Antibody mutations at an interface with SlyA

The target is the Clostridium transcriptional regulator SlyA: MFESYDQDIGMLTNKISKKLIYYVNSNLEKFNLTTEQWVVLLNLSKQNKISQKLLAKLSGKDQSTLTRILDILERKNFIERHPSKEDRRSFAIHITETGLKITEQVIPFLDELFNNLLEDISYEKLKIYNEVLLKIDNNINKLQ

The starting binder is an antibody Fv: VH: QVQLQESGPGLVKPSETLSLTCTVSGFTIVYPYWHWVRQAPGKGLEWLGVINLEGKAYYNTPFTSRLTISVDTSKNQFSLKLSSVTAADTAVYYCARSNGTYIQHWGQGTLVTVSS VL: EIVLTQSPDFQSVTPKEKVTITCRASQSVGDFLHWYQQKPDQSPKLLIKHANTLESGIPSRFSGSGSGTDFTLTINSLEAEDAATYYCQQGVGLRWTFGQGTKLEIK

Structure prediction before any mutation:
């Protein structure tokens, strides 16, 4: 029995989310990446040569935040900005060979990391957890 | 406990296709990567390739033209096909399961001999 | 391709001795270097993961060290049951390689 949905669901989810982000960030330091930079790079690796507008949508970020992340990734030679032939005022974002190589290293490493975090949790419970998160997200979107 | 078992013909004629199946039993939450590794008689381990749950495979470079790895999740099986075999392909073939960076579980291995 | 070169290829050793096996990578593999033991007519078994982390159930006489390109497996006081072939493996990304192996025999 829950004492309070605000305390037992809302505040707890927030607390654990912060712990998870901190943990993943600390483990990504060896790749010279933050979690936010990783999300952008991963999405680009799945859909290369796309507009900054689409990449922002896929990554859940506003344009100004994405621009700062792309500046960092470009300095690391993980991505390149190319003028778009469809719209000369915009860029197509390309992942580089170096960016692809780091992505291929990070993916299996994070799989190992999360395998350790998910120890002793049944697959059935993980499926339910995922479904609940998606439903809450959808409800938030409806109420805005 | 995860267990892996290789199966298939122990003798294959030159120029034909070597075909093996690995049957997986037991359960673990660990996101699996499925590997094939071989070992010629008296030689070292040679990594052949890997496949993930989505069916994406990656091969050791010399084998990219001859090797196919596939997965059938409904049967808890993954398989290897190596075309145009020669005597140099005679080896013990292992299937294996990894967490993505190192192998946690190995099959028993099966000897495949390529001979006329 | 990342090439792993082990040394020595073969070593005949006396029980209770300290044994050192090296693995050199052609380019940096960070700490994604793992060690396996294979006894005659058996499948390989994981000994050391991530250069220096002992796998559960492996005797403490085994240890590993190194990072980047140069790695070492050490058996501090060799037992007769340690007669086997030892392999290093790099797990950087999605394409793996094994070292050529180091065979240990008992004198």
């Amino acid at each position: 029995m829950f004492e309070s949905y605000d305390q037992d669901i809302g505040m707890l989810t927030n607390k654990i989310s912060k712990k998870l982000i901190y943990y993943v960030n600390s483990n990504l330091e060896k790749f010279n990446l933050t979690t936010e930079q990783w999300v952008v790079l991963l999405n680009l690796s799945k859909q290369n040569k796309i507009s900054q507008k689409l990449l922002a949508k896929l990554s859940g970020k506003d344009q100004s935040t994405l621009t700062r992340i792309l500046d960092i990734l470009e300095r690391k030679n993980f991505i390149e900005r190319h003028p778009s032939k469809e719209d000369r005022r915009s860029f197509a974002i390309h992942i580089t060979e170096t960016g692809l190589k780091i992505t291929e290293q990070v993916i299996p490493f994070l799989d190992e990391l999360f395998n350790n975090l998910l120890e002793d949790i049944s697959y059935e419970k993980l499926k339910i957890y995922n479904e609940v998160l998606l439903k809450i997200d959808n409800n938030i979107n409806k109420l805005q | 406990q995860v267990q892996l078992q290789e199966s298939g013909p122990g003798l294959v004629k030159p120029s034909e296709t070597l075909s093996l199946t690995c049957t997986v039993s037991g359960f673990t939450i660990v996101y699996p990567y499925w590997h094939w590794v071989r070992q010629a008689p008296g030689k070292g381990l040679e990594w052949l390739g890997v496949i993930n749950l989505e069916g994406k495979a990656y091969y050791n470079t010399p084998f990219t033209s001859r090797l196919t790895i596939s997965v059938d999740t409904s049967k808890n099986q993954f398989s290897l096909k190596l075309s145009s075999v020669t005597a140099a392909d005679t080896a013990v073939y292992y299937c294996a399961r990894s967490n993505g960076t190192y192998i946690q579980h190995w099959g028993q291995g099966t000897l495949v001999t390529v001979s006329s | 391709e990342i090439v792993l070169t082990q040394s020595p290829d073969f070593q005949s050793v006396t029980p209770k001795e300290k044994v050192t096996i090296t693995c050199r990578a052609s380019q940096s593999v960070g700490d994604f270097l793992h060690w396996y033991q294979q006894k005659p007519d058996q499948s390989p078994k994981l000994l050391i993961k991530h250069a220096n982390t002992l796998e559960s159930g492996i005797p403490s006489r085994f240890s590993g060290s190194g990072s980047g390109t140069d790695f070492t497996l050490t058996i501090n006081s060799l037992e007769a049951e340690d007669a086997a072939t030892y392999y290093c493996q790099q797990g950087v990304g999605l394409r793996w390689t094994f070292g050529q192996g180091t065979k240990l025999e008992i004198k």

The site is mostly helical. It spans SlyA Lys30 and Phe31 and a stretch from Lys101 to Leu126, where nonpolar Pro108 and Phe109 lie near acidic Asp111 and Glu112. Binder residues are marked VH or VL, and unmarked residues belong to SlyA. Numbering runs sequentially along each chain and follows no antibody scheme. Every structure and change in binding here is computed, not measured.

What happens when VL phenylalanine 32, in CDR-L1, goes to leucine?

Result: The mutation is predicted to be harmful, so the starting design remains the baseline. The ring rests against Phe31 and Phe109, and leucine probably fits that aromatic pair less well. The mutant cannot be placed reliably, so its own contacts are unknown.

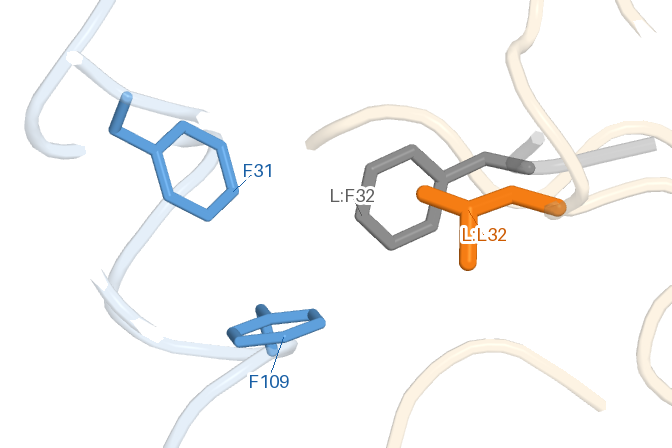
VL phenylalanine 32 (gray) to leucine (orange), with SlyA Phe31 and Phe109 in blue. Throughout, dashed lines are the polar contacts of just the one model drawn; the discussion ignores those that don't recur across predictions.

How does VL leucine 94 to phenylalanine, in CDR-L3, fare?

Result: It is predicted to be very helpful, and this mutant becomes the baseline. Leucine meets only Pro108, whereas phenylalanine also reaches Glu104 and Ile107, suggesting that the broad ring buries more of the helix. VH Asn99 also gains a backbone hydrogen bond to Asn115.

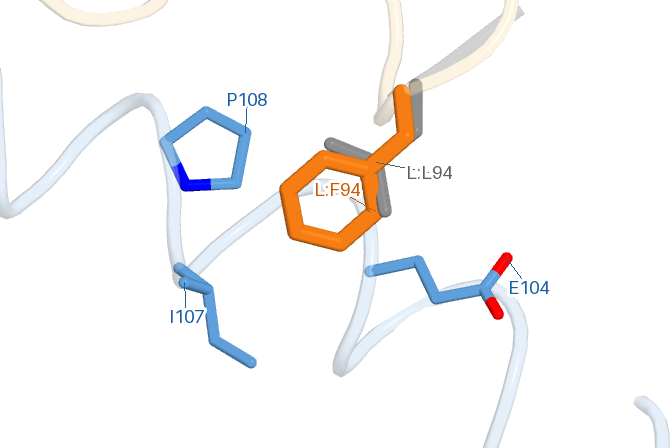
VL leucine 94 to phenylalanine, with SlyA Glu104, Ile107 and Pro108.

What about VH phenylalanine 27 to isoleucine, in CDR-H1?

Result: The prediction is neutral, and the baseline stands. Isoleucine gives up the ring's contact with Tyr123, but VH Tyr31 now touches that residue and may compensate.

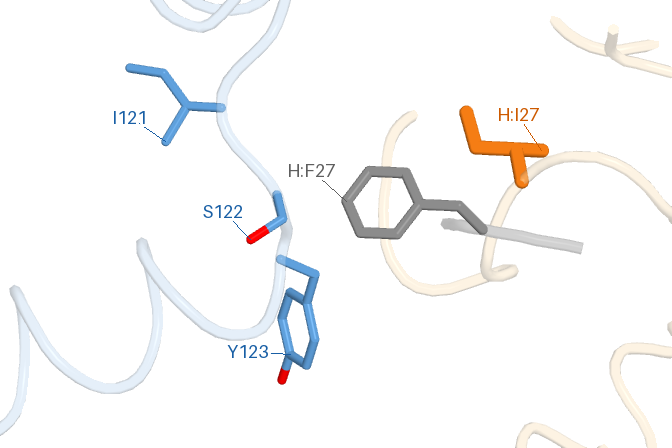
VH phenylalanine 27 to isoleucine, with SlyA Ile121, Ser122 and Tyr123.

In the same loop, what does VH tyrosine 33 to asparagine do?

Result: This is predicted to be very harmful, and tyrosine stays. Both side chains hydrogen-bond to Asp111, but only tyrosine also lies against it. Meanwhile VH Asn99 leaves Glu112 and gains a hydrogen bond to Asn115. A small polar group apparently cannot replace the ring's bulk.

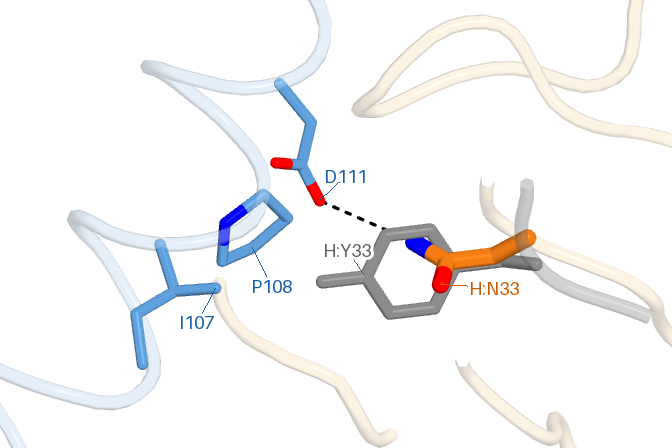
VH tyrosine 33 to asparagine, with SlyA Ile107, Pro108 and Asp111.

And VH threonine 28 to tyrosine, also in CDR-H1?

Result: Predicted to be harmless but no better, it is not kept. Neither residue holds a lasting contact with SlyA, so the added ring seems to go unused.

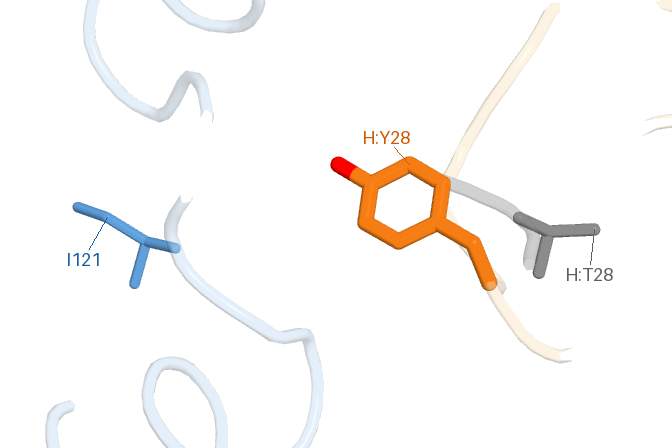
VH threonine 28 to tyrosine near SlyA Ile121, with the old binder overlaid on the new pose.

What if VH threonine 101 to isoleucine, in CDR-H3, accompanies VL glycine 93 to lysine, in CDR-L3?

Result: The pair is predicted to be very harmful and is dropped. Isoleucine lacks the hydroxyl with which threonine bonds to Glu112. Lysine may crowd a spot where glycine just grazes Glu104, Gln105 and Pro108. The mutant's placement is uncertain, and neither mutation can be blamed alone.

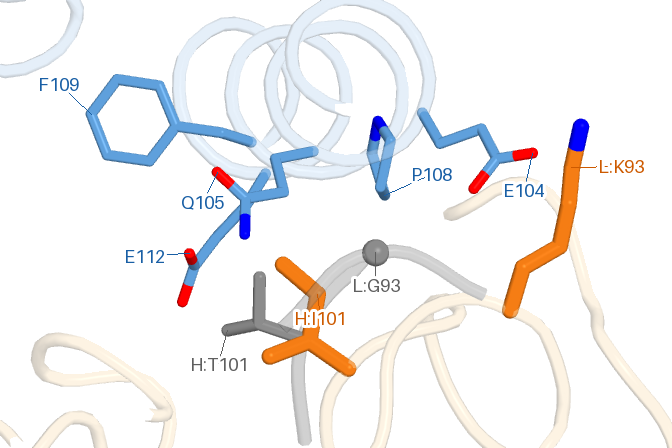
VH threonine 101 to isoleucine and VL glycine 93 to lysine, with SlyA Glu104, Gln105, Pro108 and Glu112.

How do VH isoleucine 29 to serine, in CDR-H1, and VL glycine 30 to isoleucine, in CDR-L1, fare together?

Result: They are predicted to be helpful, and both enter the baseline. VH Ile29 only brushes Asn115, while serine hydrogen-bonds to the Ile121 backbone and sits against Tyr123. VL Ile30 reaches Lys30 and Phe31, where glycine has no stable contact. VH Thr101 also engages Glu112 more fully, and VL Phe32 picks up Lys30. Either mutation, or both, could supply the gain.

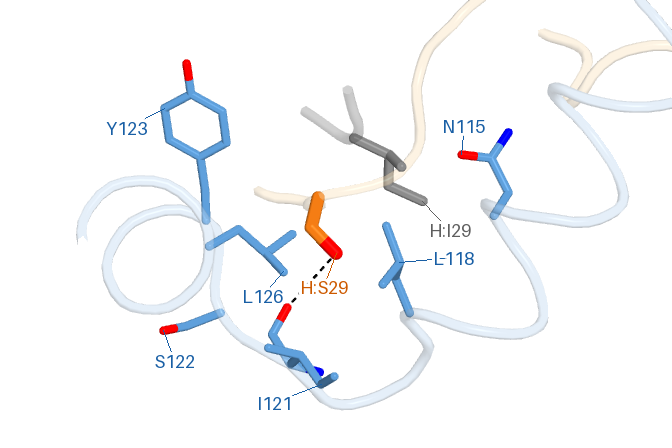
VH isoleucine 29 to serine, with SlyA Asn115, Ile121 and Tyr123.

What follows from VL aspartate 31 to glutamate, in CDR-L1?

Result: The swap is predicted to be harmless, with no gain, so aspartate remains. Both acids form a salt bridge with Lys30. The longer glutamate also leans on that lysine, but VL Phe32 loses it, and VH Asn99 and VL His50 lose their packing against Glu112. These changes may cancel.

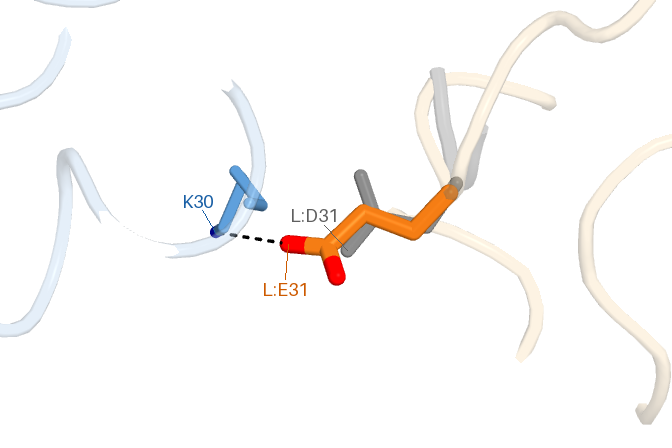
VL aspartate 31 to glutamate, with SlyA Lys30.

Back in CDR-H1, what about VH tyrosine 33 to phenylalanine?

Result: A harmful effect is predicted, and tyrosine is retained. The ring still touches Asp111, but the hydrogen bond goes, as does a contact that tyrosine makes with Pro108 in this baseline. Taken with the asparagine mutant, this suggests that both ring and hydroxyl matter.

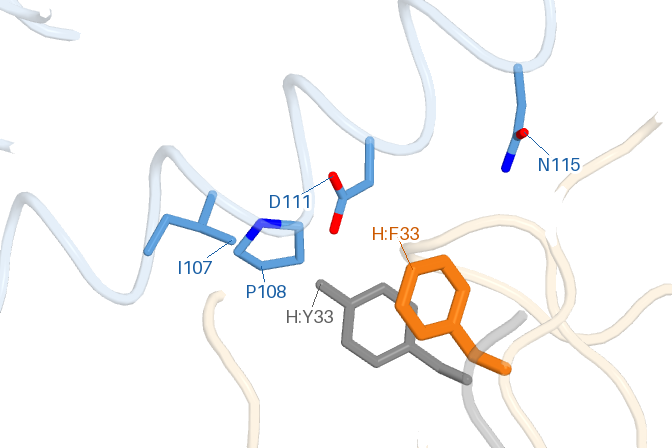
VH tyrosine 33 to phenylalanine, with SlyA Pro108 and Asp111.

How does nearby VH tyrosine 31 to glutamine compare with the baseline?

Result: It is predicted to be neutral and is left out. Both residues bond to Asn115 through their own backbone, which probably explains why the side chain matters little.

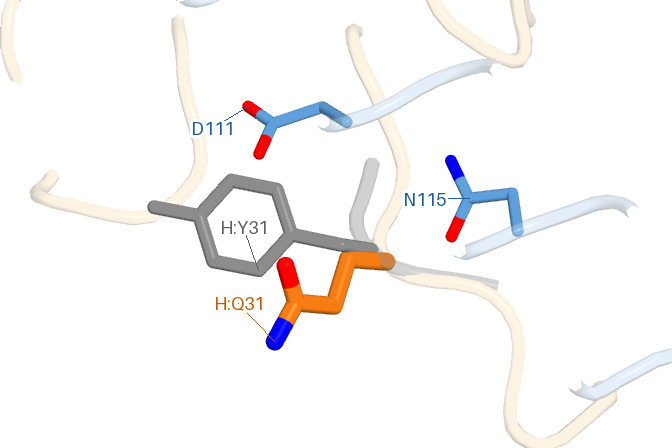
VH tyrosine 31 to glutamine, with SlyA Asp111 and Asn115.

What comes of VH serine 29 to tyrosine, in CDR-H1, with VL aspartate 31 to lysine, in CDR-L1?

Result: Together they are predicted to be harmful, and neither is kept. Tyrosine loses serine's contacts with Ile121 and Tyr123 and merely skims Glu119. Lysine breaks the salt bridge with Lys30, which may now repel it. Neighboring packing against Lys30 and Glu112 also goes. The two mutations' shares cannot be separated.

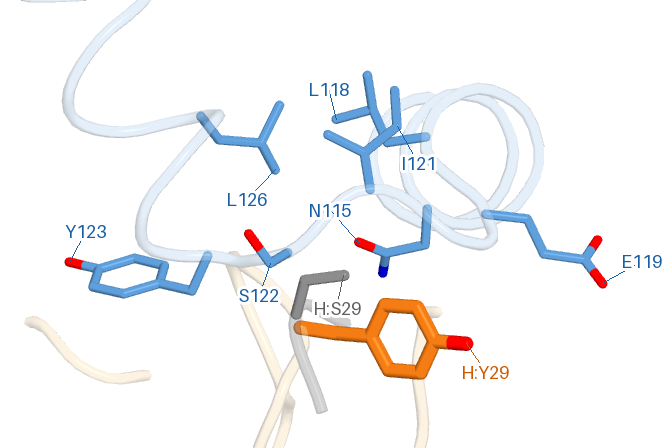
VH serine 29 to tyrosine, with SlyA Glu119, Ile121 and Tyr123.

In CDR-L3, what does VL phenylalanine 94 to alanine do?

Result: Alanine is predicted to be harmful, so phenylalanine stays. A methyl group keeps none of the ring's contacts with Glu104, Ile107 and Pro108. As with leucine, the likely shortfall is coverage of the helix.

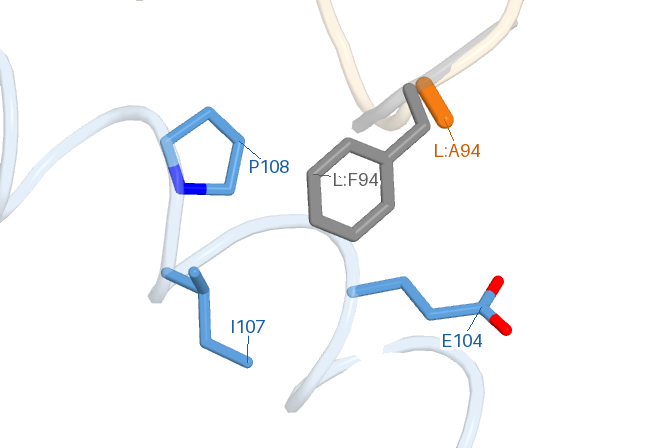
VL phenylalanine 94 to alanine, with SlyA Glu104, Ile107 and Pro108.

And VH serine 29 to alanine, in CDR-H1?

Result: This mutation is predicted to be harmless, though the baseline keeps serine. Alanine still meets Tyr123 but loses the hydrogen bond to Ile121, and VH Asn99 slips off Glu112. That hydrogen bond therefore appears dispensable.

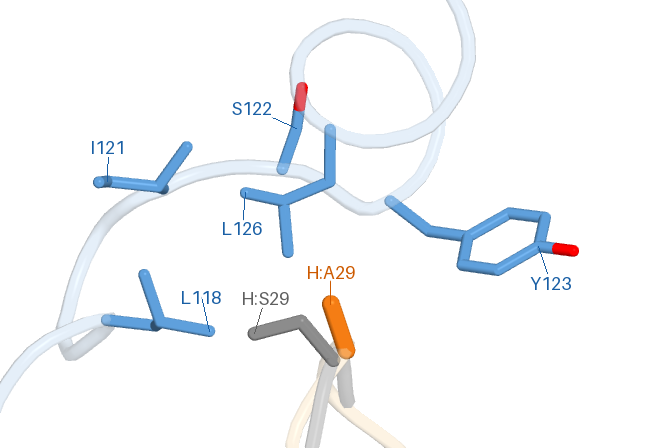
VH serine 29 to alanine, with SlyA Ile121 and Tyr123.

What happens with VL valine 92 to leucine, in CDR-L3?

Result: Leucine is predicted to be helpful and joins the baseline. It keeps valine's contact with Gln105 and adds Phe31. One extra carbon seems to bring a nonpolar tip within reach of that ring.

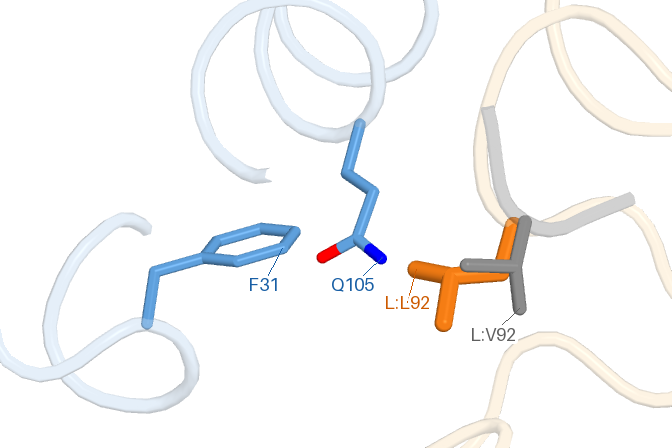
VL valine 92 to leucine, with SlyA Phe31 and Gln105.

What about VH valine 30 to isoleucine, in CDR-H1, plus VL glutamate 55 to glutamine, in CDR-L2?

Result: The predicted effect is neutral, leaving the baseline unchanged. Isoleucine rests on Asn115 as valine does, finding no new partner, and neither residue at VL 55 consistently reaches SlyA.

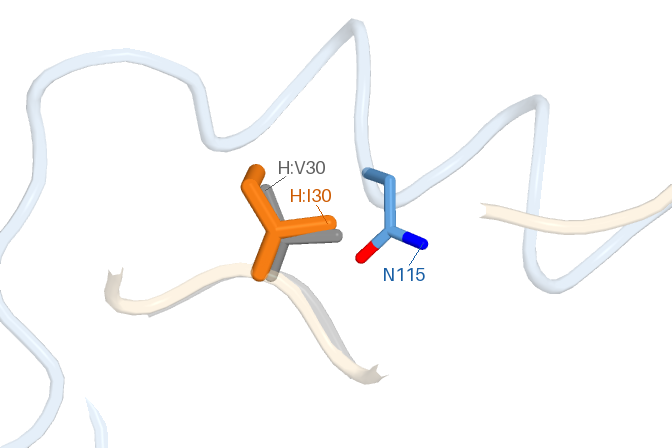
VH valine 30 to isoleucine, with SlyA Asn115.

How does VH glycine 100 to leucine, in CDR-H3, fare?

Result: It is predicted to be very harmful, and glycine stays. Glycine lightly touches Pro108, whereas leucine presses against Glu112 and Leu113, and the binder shifts. Other contacts form with Glu112 and Asn116, but VH Ser29 loses its bond to Ile121, and VH Val30 and VH Asn99 lose contacts with Asn115. The original arrangement probably has no room for leucine.

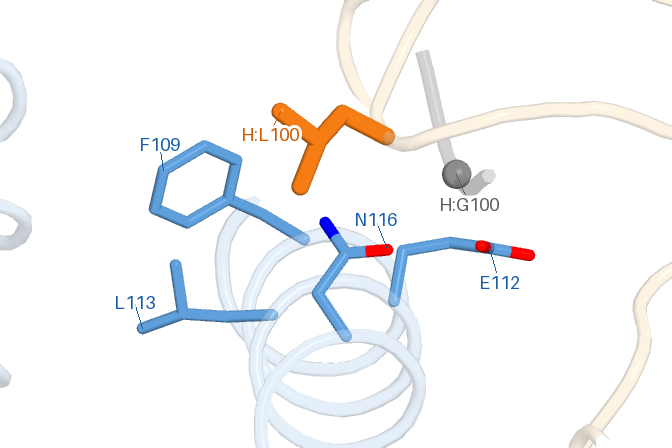
VH glycine 100 to leucine near SlyA Glu112, Leu113 and Asn116, with the old binder overlaid on the new pose.

The best design combines VH isoleucine 29 to serine, VL glycine 30 to isoleucine, VL valine 92 to leucine and VL leucine 94 to phenylalanine. Its interface is modelled with confidence, and it is predicted to be far better than the start.

Its sequence is: VH: QVQLQESGPGLVKPSETLSLTCTVSGFTSVYPYWHWVRQAPGKGLEWLGVINLEGKAYYNTPFTSRLTISVDTSKNQFSLKLSSVTAADTAVYYCARSNGTYIQHWGQGTLVTVSS VL: EIVLTQSPDFQSVTPKEKVTITCRASQSVIDFLHWYQQKPDQSPKLLIKHANTLESGIPSRFSGSGSGTDFTLTINSLEAEDAATYYCQQGLGFRWTFGQGTKLEIK

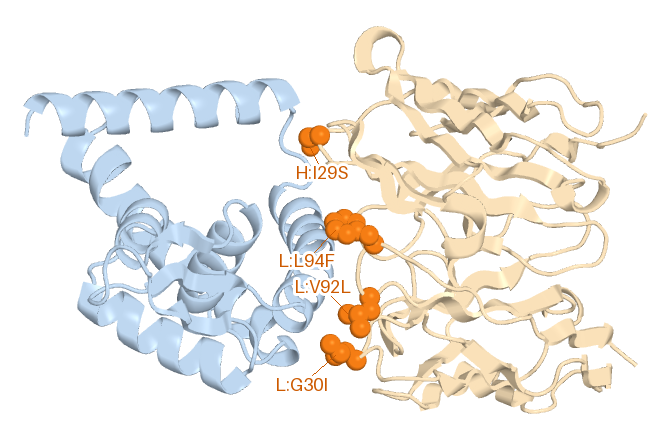
The final complex, with SlyA pale blue, the binder pale orange and the mutated side chains as orange spheres.

What, then, does SlyA want from a binder? The predictions favor broad nonpolar coverage from VL: phenylalanine at VL 94 over Ile107 and Pro108, phenylalanine at VL 32 against Phe31 and Phe109, and leucine at VL 92 reaching Phe31. Isoleucine at VL 30 and a small residue at VH 29 also fit, although their benefit is seen only jointly.

For the polar residues, the predictions favor tyrosine at VH 33, offering Asp111 both ring and hydroxyl. The best design also keeps hydrogen bonds from VH Thr101 and VL His50 to Glu112, backbone bonds to Asn115, and an acid at VL 31 opposite Lys30.

The predictions argue against shrinking the rings at VL 32, VL 94 and VH 33, and against bulk at VH 100. Less certainly, because these come in pairs, they disfavor isoleucine at VH 101 with lysine at VL 93, and tyrosine at VH 29 with lysine at VL 31.